Student: A valine on one of the target's helices, ringed by hydrophobic side chains from the binder, marks this site. The target is a DUF4276 family protein from Spirosomataceae, possibly just one domain of it: MVKLGIICEGESETIIFNSDIFKNWLSSFNIELASVQETGSINQFFDGRFESHRALMLKKGVDFIVALIDLDKEPCLVQHKNKVNAKETDIVAVAVKEFESWYLADSDALSKVLNIEICITHPENIQEPFKEMVSINKGTALGKSKPLLARKMLRANFSIENAANHPNCPSAKYFINKLQSLSRTHS

The starting design is a three-helix minibinder: SEEERQRRIEREAEELAKKFGDEYDIEYAEYQKKQAEGNPDLKIFFDAYIKKAQEAQAEKEAQ

Folding the sequences together gives this model.
Amino acid sequence: MVKLGIICEGESETIIFNSDIFKNWLSSFNIELASVQETGSINQFFDGRFESHRALMLKKGVDFIVALIDLDKEPCLVQHKNKVNAKETDIVAVAVKEFESWYLADSDALSKVLNIEICITHPENIQEPFKEMVSINKGTALGKSKPLLARKMLRANFSIENAANHPNCPSAKYFINKLQSLSRTHS
Amino acid sequence: SEEERQRRIEREAEELAKKFGDEYDIEYAEYQKKQAEGNPDLKIFFDAYIKKAQEAQAEKEAQ
């Protein structure tokens, strides 16, 4: 079974990746999620924490490393992902414009969490998806807690696979496709 | 100059296409190119990026 390590920016991502939903999906391709670590910020990601987590994961027997960063306000995803000090065997993915954009791409889960029927046509065009969700959900207690939102999304059966099926969320589709490709390189 | 700026953008895009360009990335880059209307530098970048990635893919298939 291929051992995967994921290095991401924050706690929300770690909550989603450590979920049974995501781990069971990986296991269906004979991929074990062996480690998930967050750097705390994009600045820390670029300033040595990616390399530190990567080295420790490899020492513990991880086969492949995936970096996941937010695009935020950067104009070019390709130039942005090139800032990650990755090796050729690593995968670098960028969530557009931030990880919470993928919540907007899972219309069923999003509708349950916001308690309205909603379908966002272009999730990746929303500049600040977390703020957008908080704005739509004035009458409920989402607050400003991204980790709490991640847990609510999981209870609503959010999955990155569902987000990847959205016609206009190619950053989620790229992530899913690259993860699936790891099962094909293992004989 | 404007021509020097364009060539610099194209060279960077070609170098990055060698590093990242694959079948999944080409599809992703085509979508990002559509979203870059109104930014001429990004259009230059993605035009060169996609072309170079497609050329590299075609060379692999010919082998």
């Amino acid at each position: 079974m291929v051992k995967l390590g994921i290095i991401c920016e924050g706690e929300s991502e770690t909550i989603i990746f450590n979920s049974d939903i995501f781990k069971n999906w990986l296991s269906s391709f004979n991929i074990e999620l062996a480690s998930v670590q967050e750097t705390g910020s994009i600045n820390q990601f670029f300033d040595g924490r990616f390399e530190s987590h990567r080295a420790l994961m490899l020492k513990k027997g991880v086969d492949f490393i995936v970096a996941l960063i937010d695009l935020d306000k950067e104009p070019c995803l390709v130039q942005h992902k090139n800032k990650v000090n990755a090796k050729e065997t690593d995968i670098v993915a960028v969530a557009v414009k931030e990880f919470e954009s993928w919540y907007l791409a899972d219309s069923d889960a999003l509708s349950k969490v916001l308690n309205i029927e909603i379908c966002i046509t272009h999730p990746e065009n929303i500049q600040e998806p977390f703020k957008e969700m908080v704005s739509i959900n004035k009458g409920t207690a989402l607050g400003k807690s991204k980790p709490l939102l991640a847990r609510k999304m999981l209870r609503a059966n959010f999955s990155i696979e569902n987000a990847a099926n959205h016609p206009n969320c190619p950053s989620a589709k790229y992530f899913i496709n690259k993860l699936q490709s790891l099962s094909r390189t293992h004989s | 100059s404007e021509e020097e700026r364009q060539r610099r953008i194209e060279r960077e895009a070609e170098e990055l296409a060698k590093k990242f360009g694959d079948e999944y990335d080409i599809e992703y880059a085509e979508y990002q190119k559509k979203q870059a209307e109104g930014n001429p530098d990004l259009k230059i970048f993605f035009d060169a990026y996609i072309k170079k990635a497609q050329e590299a893919q075609a060379e692999k298939e010919a082998q």

Tutor: That valine is Val78. The binder ends at residue 63, so every higher number we mention belongs to the target. All the structures, and all verdicts on whether binding rises, falls or holds, come from computation rather than measurement. Each trial edits the best design so far, which we call the template.

Student: The binder's Phe20, in the loop after helix 1, rests against the target's Val78, Lys81 and Asn82. Is F20M good or bad for binding?

Tutor: Bad, by prediction. Methionine reaches the same residues, so the contacts don't explain the drop. A flat, rigid ring may fill the space better than a flexible chain.

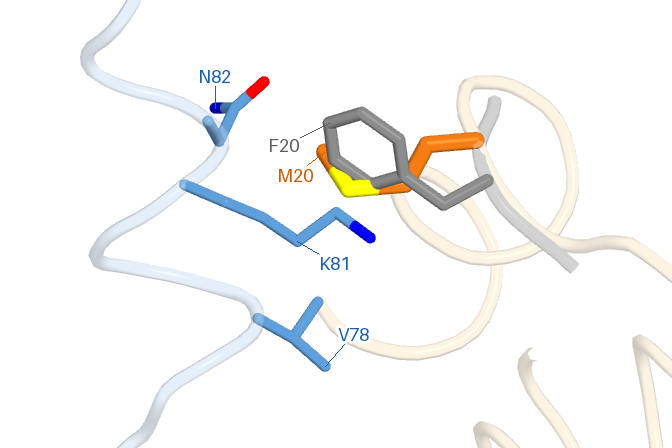
F20M beside Val78, Lys81 and Asn82, with the old side chain gray, the new one orange and the target's residues blue. Dashes in these pictures mark polar contacts in a single prediction; a bond that most other predictions lack is treated as absent in the text.

Student: Gln35 in helix 2 grazes Asn125, and Tyr49 in helix 3 lies against Val78. I can only afford variants that improve binding. Does Q35N with Y49I qualify?

Tutor: It doesn't; predicted binding falls sharply, and no reliable bound structure emerges. Isoleucine may cover Val78 less well than a ring, but the two edits can't be separated.

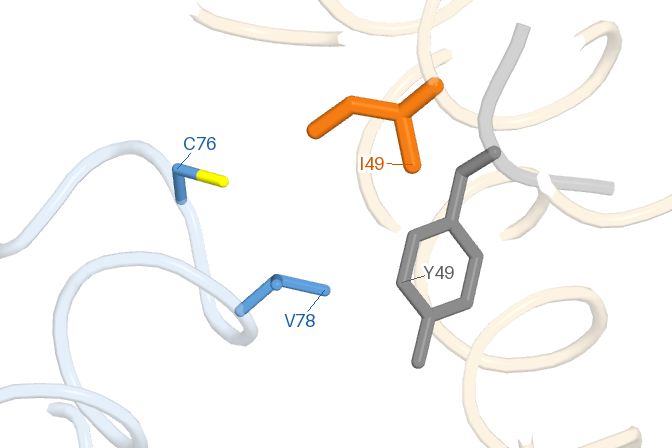
Y49I with the target's Cys76 and Val78.

Student: Leu16 in helix 1 touches Val78, Gln79 and Asn82, next to Phe20 on Val78, Lys81 and Asn82. Briefly, how does L16F with F20E change binding?

Tutor: It is predicted to erode binding severely. Phe16 keeps leucine's partners, while Glu20 forms a salt bridge with Lys81 and a hydrogen bond to Asn82. Those polar links may not repay the burial of a charge, or Phe16 may be too bulky.

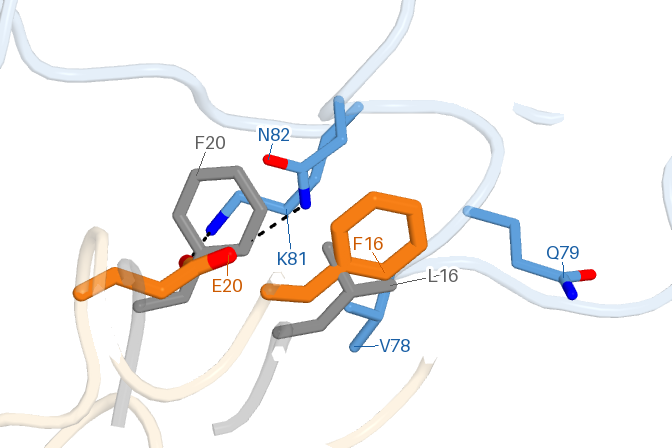
L16F and F20E with Val78, Gln79, Lys81 and Asn82.

Student: Neither Glu27 in helix 2 nor Gln57 in helix 3 has a steady target contact. Might E27Q with Q57L bind more poorly?

Tutor: No; it is expected to bind better, and it becomes the template. Neither new residue has a steady contact either, so the interface offers no explanation. Removing a negative charge or favoring the helix with leucine might help indirectly.

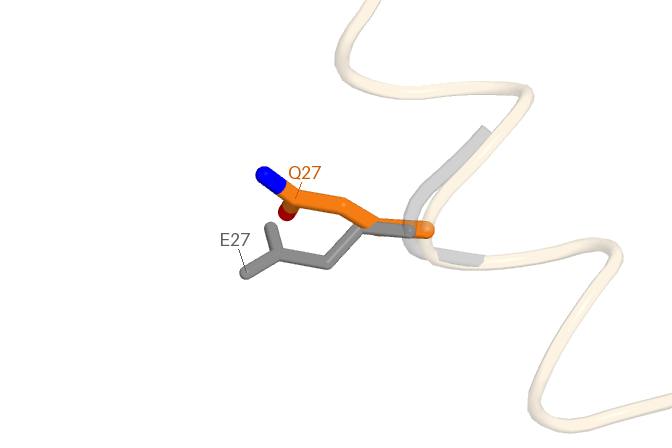
E27Q, with no target residue close enough to be drawn.

Student: Tyr24 in helix 2 lies against Tyr174 and Asn177 and hydrogen-bonds to Arg184. Glu61 in helix 3 has no lasting contact. Is Y24I with E61A good or bad?

Tutor: Good, in the prediction, and both edits join the template. Ile24 gives up Arg184 but nestles against Tyr174, Asn177 and Lys178, while Ala61 stays clear of the target. The binder's Asp25 gains a hydrogen bond to Tyr174 and a salt bridge with Lys178. The smaller neighbor may let it settle in, though E61A could also contribute.

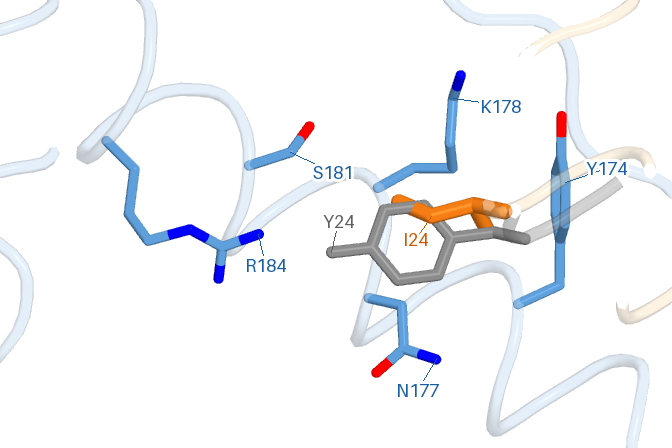
Y24I with Tyr174, Asn177, Lys178, Ser181 and Arg184.

Student: Phe20 still sits on Val78, Lys81 and Asn82. Does F20Y earn a place on my budget?

Tutor: It doesn't; computed binding goes down. Tyr20 touches Lys81 and hydrogen-bonds to Asn82, but leaves Val78. Accommodating the hydroxyl probably shifts the ring, at a cost the new bond doesn't cover.

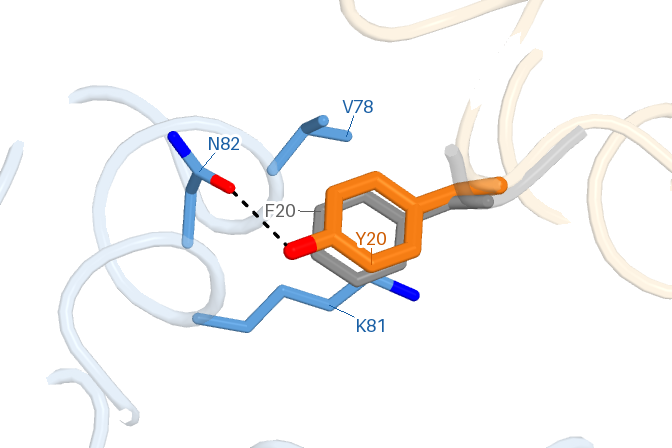
F20Y with Val78, Lys81 and Asn82.

Student: Asp25 in helix 2 forms salt bridges with Lys81 and Lys178 and a hydrogen bond to Tyr174. Leu42 in helix 3 meets Pro75 and Cys76. What does D25N with L42V do?

Tutor: It greatly weakens predicted binding, leaving no trustworthy model of the complex. Asparagine lacks the charge that suits the lysines, and valine has less reach than leucine. Either loss could be responsible.

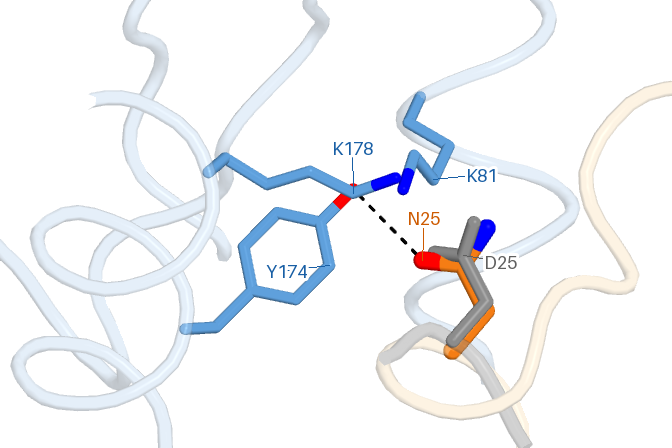
D25N with Lys81, Tyr174 and Lys178.

Student: Ile24 contacts Tyr174, Asn177 and Lys178, while Lys52 in helix 3 has no steady partner on the target. Should I expect poorer binding from I24D with K52R?

Tutor: Yes, poorer binding is expected. Asp24 keeps only Tyr174, and Arg52 finds no partner. Asp25 loses its bridge to Lys178, and Phe20 and Phe46 come off Val78. A short, charged group probably suits the ring and lysine stem less well than isoleucine, although K52R isn't tested alone.

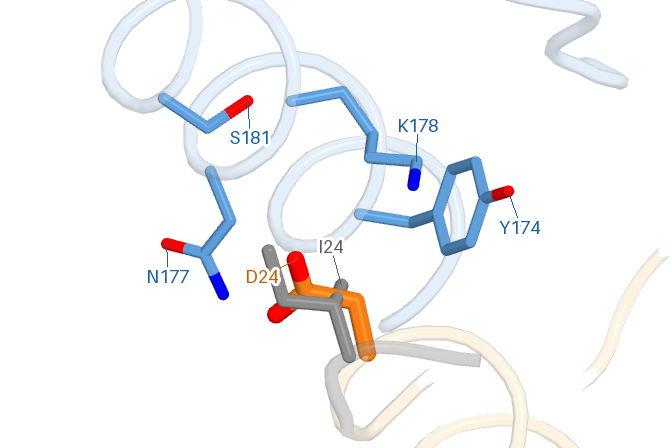
I24D with Tyr174, Asn177, Lys178 and Ser181.

Student: Gln32 in helix 2 just brushes Leu77, and Phe46 in helix 3 covers Cys76 and Val78. Good or bad: Q32M with F46M?

Tutor: Very bad, as modelled. Met32 makes firmer contact with Leu77, but Met46 holds only Val78, and Phe20 shifts from Val78 to Val92. Losing the ring over Cys76 is a plausible cause, though the pairing leaves that open.

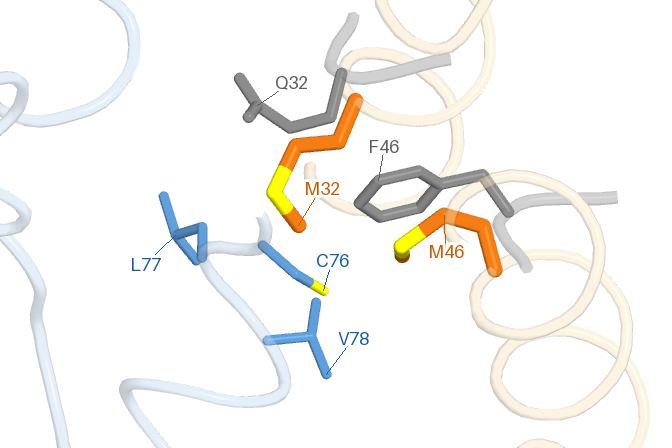
F46M and Q32M with Cys76, Leu77 and Val78.

Student: Tyr28 in helix 2 fits against Leu77, Pro170, Ser171 and Tyr174. Phe45 in helix 3 spans Cys76, Val78 and Gln79. Is Y28G with F45M worth paying for?

Tutor: No; predicted binding drops steeply. Gly28 has no steady contact, Met45 retains only Gln79, and Asp25 loses its bonds to Tyr174 and Lys178. Glycine likely leaves a gap and loosens the helix, with F45M possibly adding to the damage.

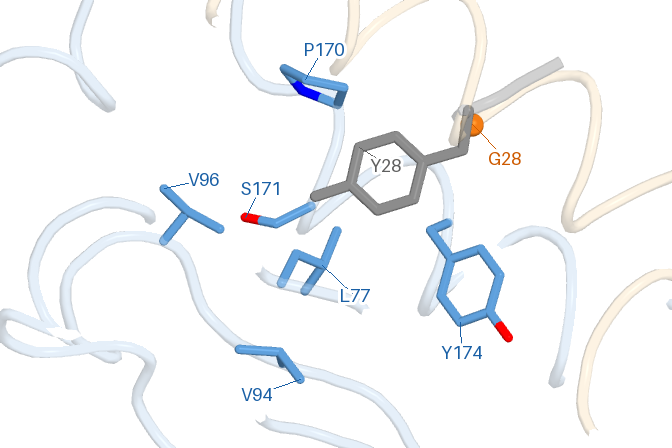
Y28G with Leu77, Val94, Val96, Pro170, Ser171 and Tyr174.

Student: Tyr31 in helix 2 leans on Pro170, and Phe45 on Cys76, Val78 and Gln79. What comes of Y31V with F45Y?

Tutor: A large loss of computed binding. Both new residues keep the old partners, although Leu16 slips off Gln79 and Phe20 off Val78. The contacts say little about why. Valine is a poorer helix former with less surface to offer proline, and the added hydroxyl at 45 might disturb its neighbors.

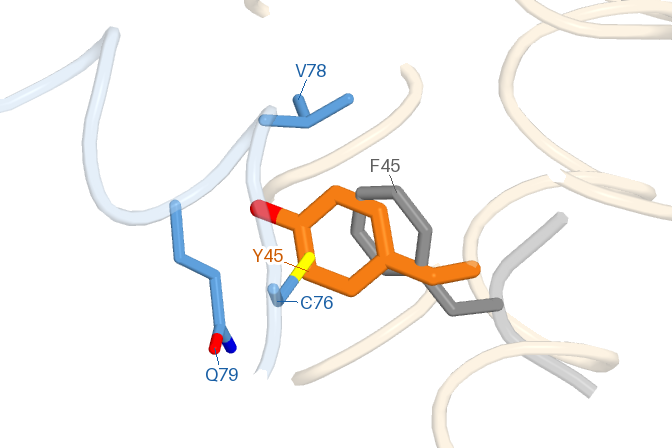
F45Y with Cys76, Val78 and Gln79.

Student: Might F45E alone, replacing that same ring on Cys76, Val78 and Gln79, bind more poorly?

Tutor: No; predicted binding is similar, so the template stays. Glu45 gives up the ring's packing and hydrogen-bonds to Gln79, which the binder's Glu12 and Leu16 release. The new bond may offset the losses. Position 45 seems not to require a ring, which casts suspicion on Y28G and Y31V in those earlier pairs without proving anything.

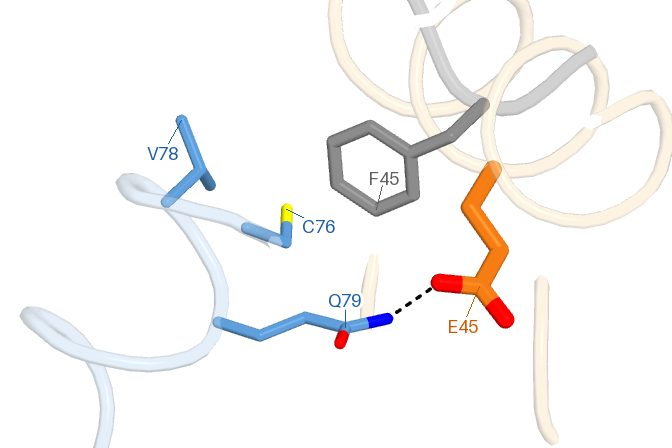
F45E with Cys76, Val78 and Gln79.

Student: Asp22, in the loop before helix 2, forms a salt bridge with Lys178, and Leu42 touches Pro75 and Cys76. Is D22N with L42Q good or bad?

Tutor: Bad, with a large predicted loss. Asn22 hardly meets Lys178, and Gln42 keeps only Cys76. A charge pair and some hydrophobic contact disappear together, so either may matter.

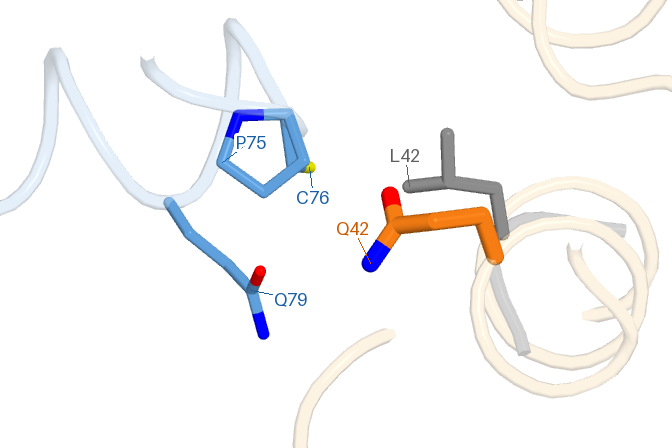
L42Q with Pro75, Cys76 and Gln79.

Student: Take Phe20, on Val78, Lys81 and Asn82, and Asp22, paired with Lys178. Does F20T with D22F qualify as an improvement?

Tutor: It doesn't; expected binding is far weaker, and the binder can't be placed with confidence. Threonine is probably too small to stand in for the ring, and phenylalanine can't form the salt bridge. Changing both might also reshape the loop.

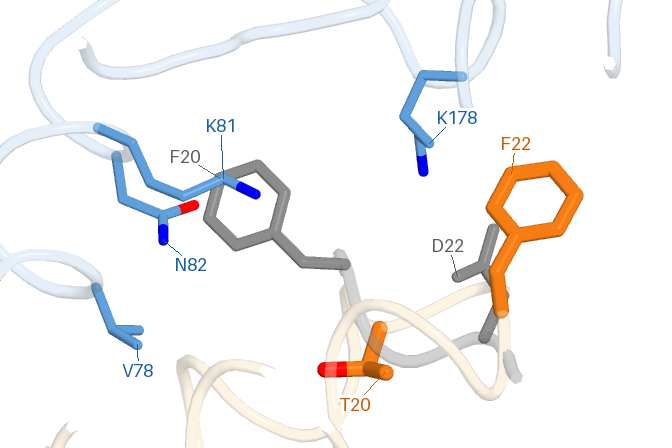
F20T and D22F with Val78, Lys81, Asn82 and Lys178.

Student: Ile24 sits against Tyr174, Asn177 and Lys178, and Tyr49 against Val78. How does I24M with Y49L affect binding?

Tutor: It erodes modelled binding heavily. Met24 keeps Asn177 and Lys178 but misses Tyr174, Leu49 still reaches Val78, and Phe20 loses Lys81 and Asn82. Both substitutes are hydrophobic, so shape seems to matter at one position or both.

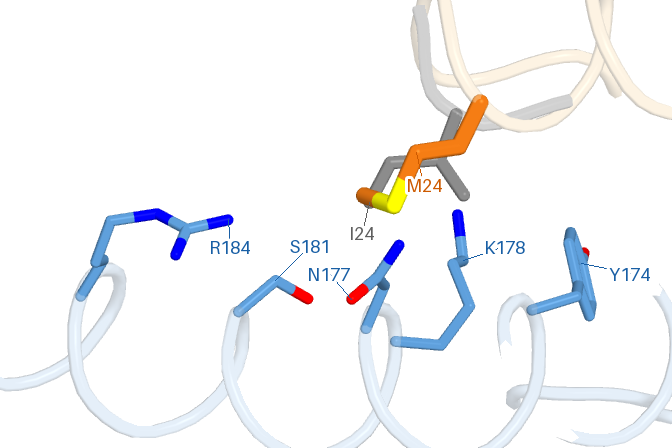
I24M with Tyr174, Asn177, Lys178, Ser181 and Arg184.

Student: Leu16 contacts Val78, Gln79 and Asn82. Would L16I be expected to bind more poorly?

Tutor: No; it is predicted to bind better, and it becomes the template. Ile16 keeps Val78 and Asn82 while dropping Gln79. The binder's Lys19 leaves Asn82 to hydrogen-bond with the backbone of Ala86 and lie along Lys87 and Glu88, and Phe20 lets go of Val78 and Asn82. Branching nearer the backbone may reseat the end of helix 1 toward that target loop.

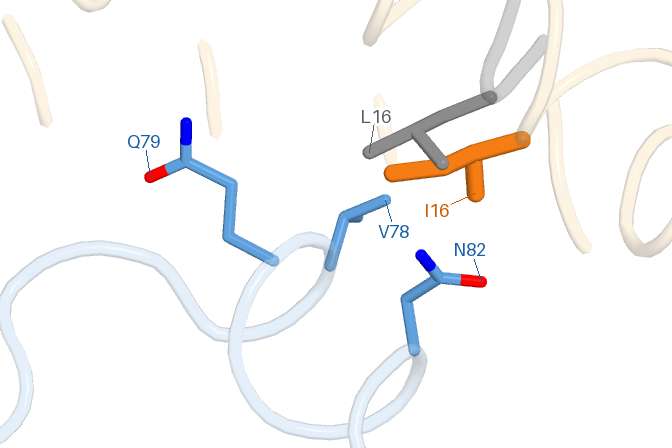
L16I with Val78, Gln79 and Asn82.

Student: Which design comes out best overall?

Tutor: The one carrying L16I, Y24I, E27Q, Q57L and E61A. Its interface is modelled with confidence, and its predicted binding is far better than the starting design's: SEEERQRRIEREAEEIAKKFGDEIDIQYAEYQKKQAEGNPDLKIFFDAYIKKAQEALAEKAAQ

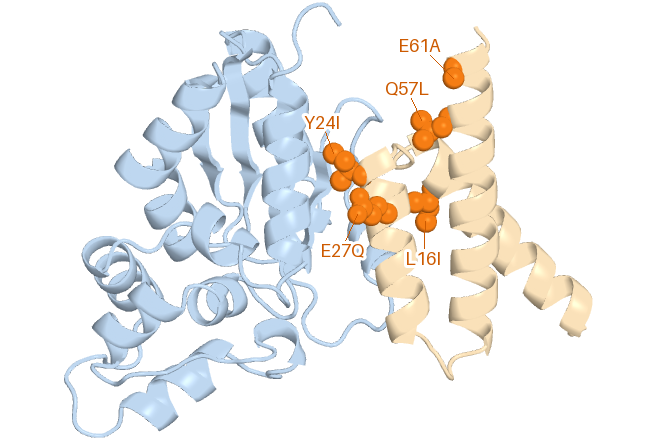
The final complex, with the target pale blue, the binder pale orange and the side chains that differ from the start as orange spheres.

Student: So what does this target want from a binder?

Tutor: The predictions favor hydrophobic cover around Cys76 and Val78, supplied by Ile16, Leu42, Phe45, Phe46 and Tyr49, with position 45 also accepting a glutamate that bonds to Gln79. Single edits support isoleucine over leucine at 16, and phenylalanine over methionine or tyrosine at 20, where the ring finally rests on Lys81 and Val92.

Along helix 2, they favor a compact isoleucine at 24 against Tyr174, and tyrosines at 28 and 31 over the patch formed by Leu77, Pro170 and Tyr174. Aspartates at 22 and 25 answer the positive charges of Lys178 and Lys81. The evidence for these positions, and for 42, 46 and 49, comes from paired edits and is less certain.

The predictions argue against neutralizing those aspartates, putting a charge at 20 or 24, shortening Leu42 or making it polar, and replacing the rings at 28, 31, 46 or 49. A new hydrogen bond or salt bridge often fails to make up for a side chain that already fits.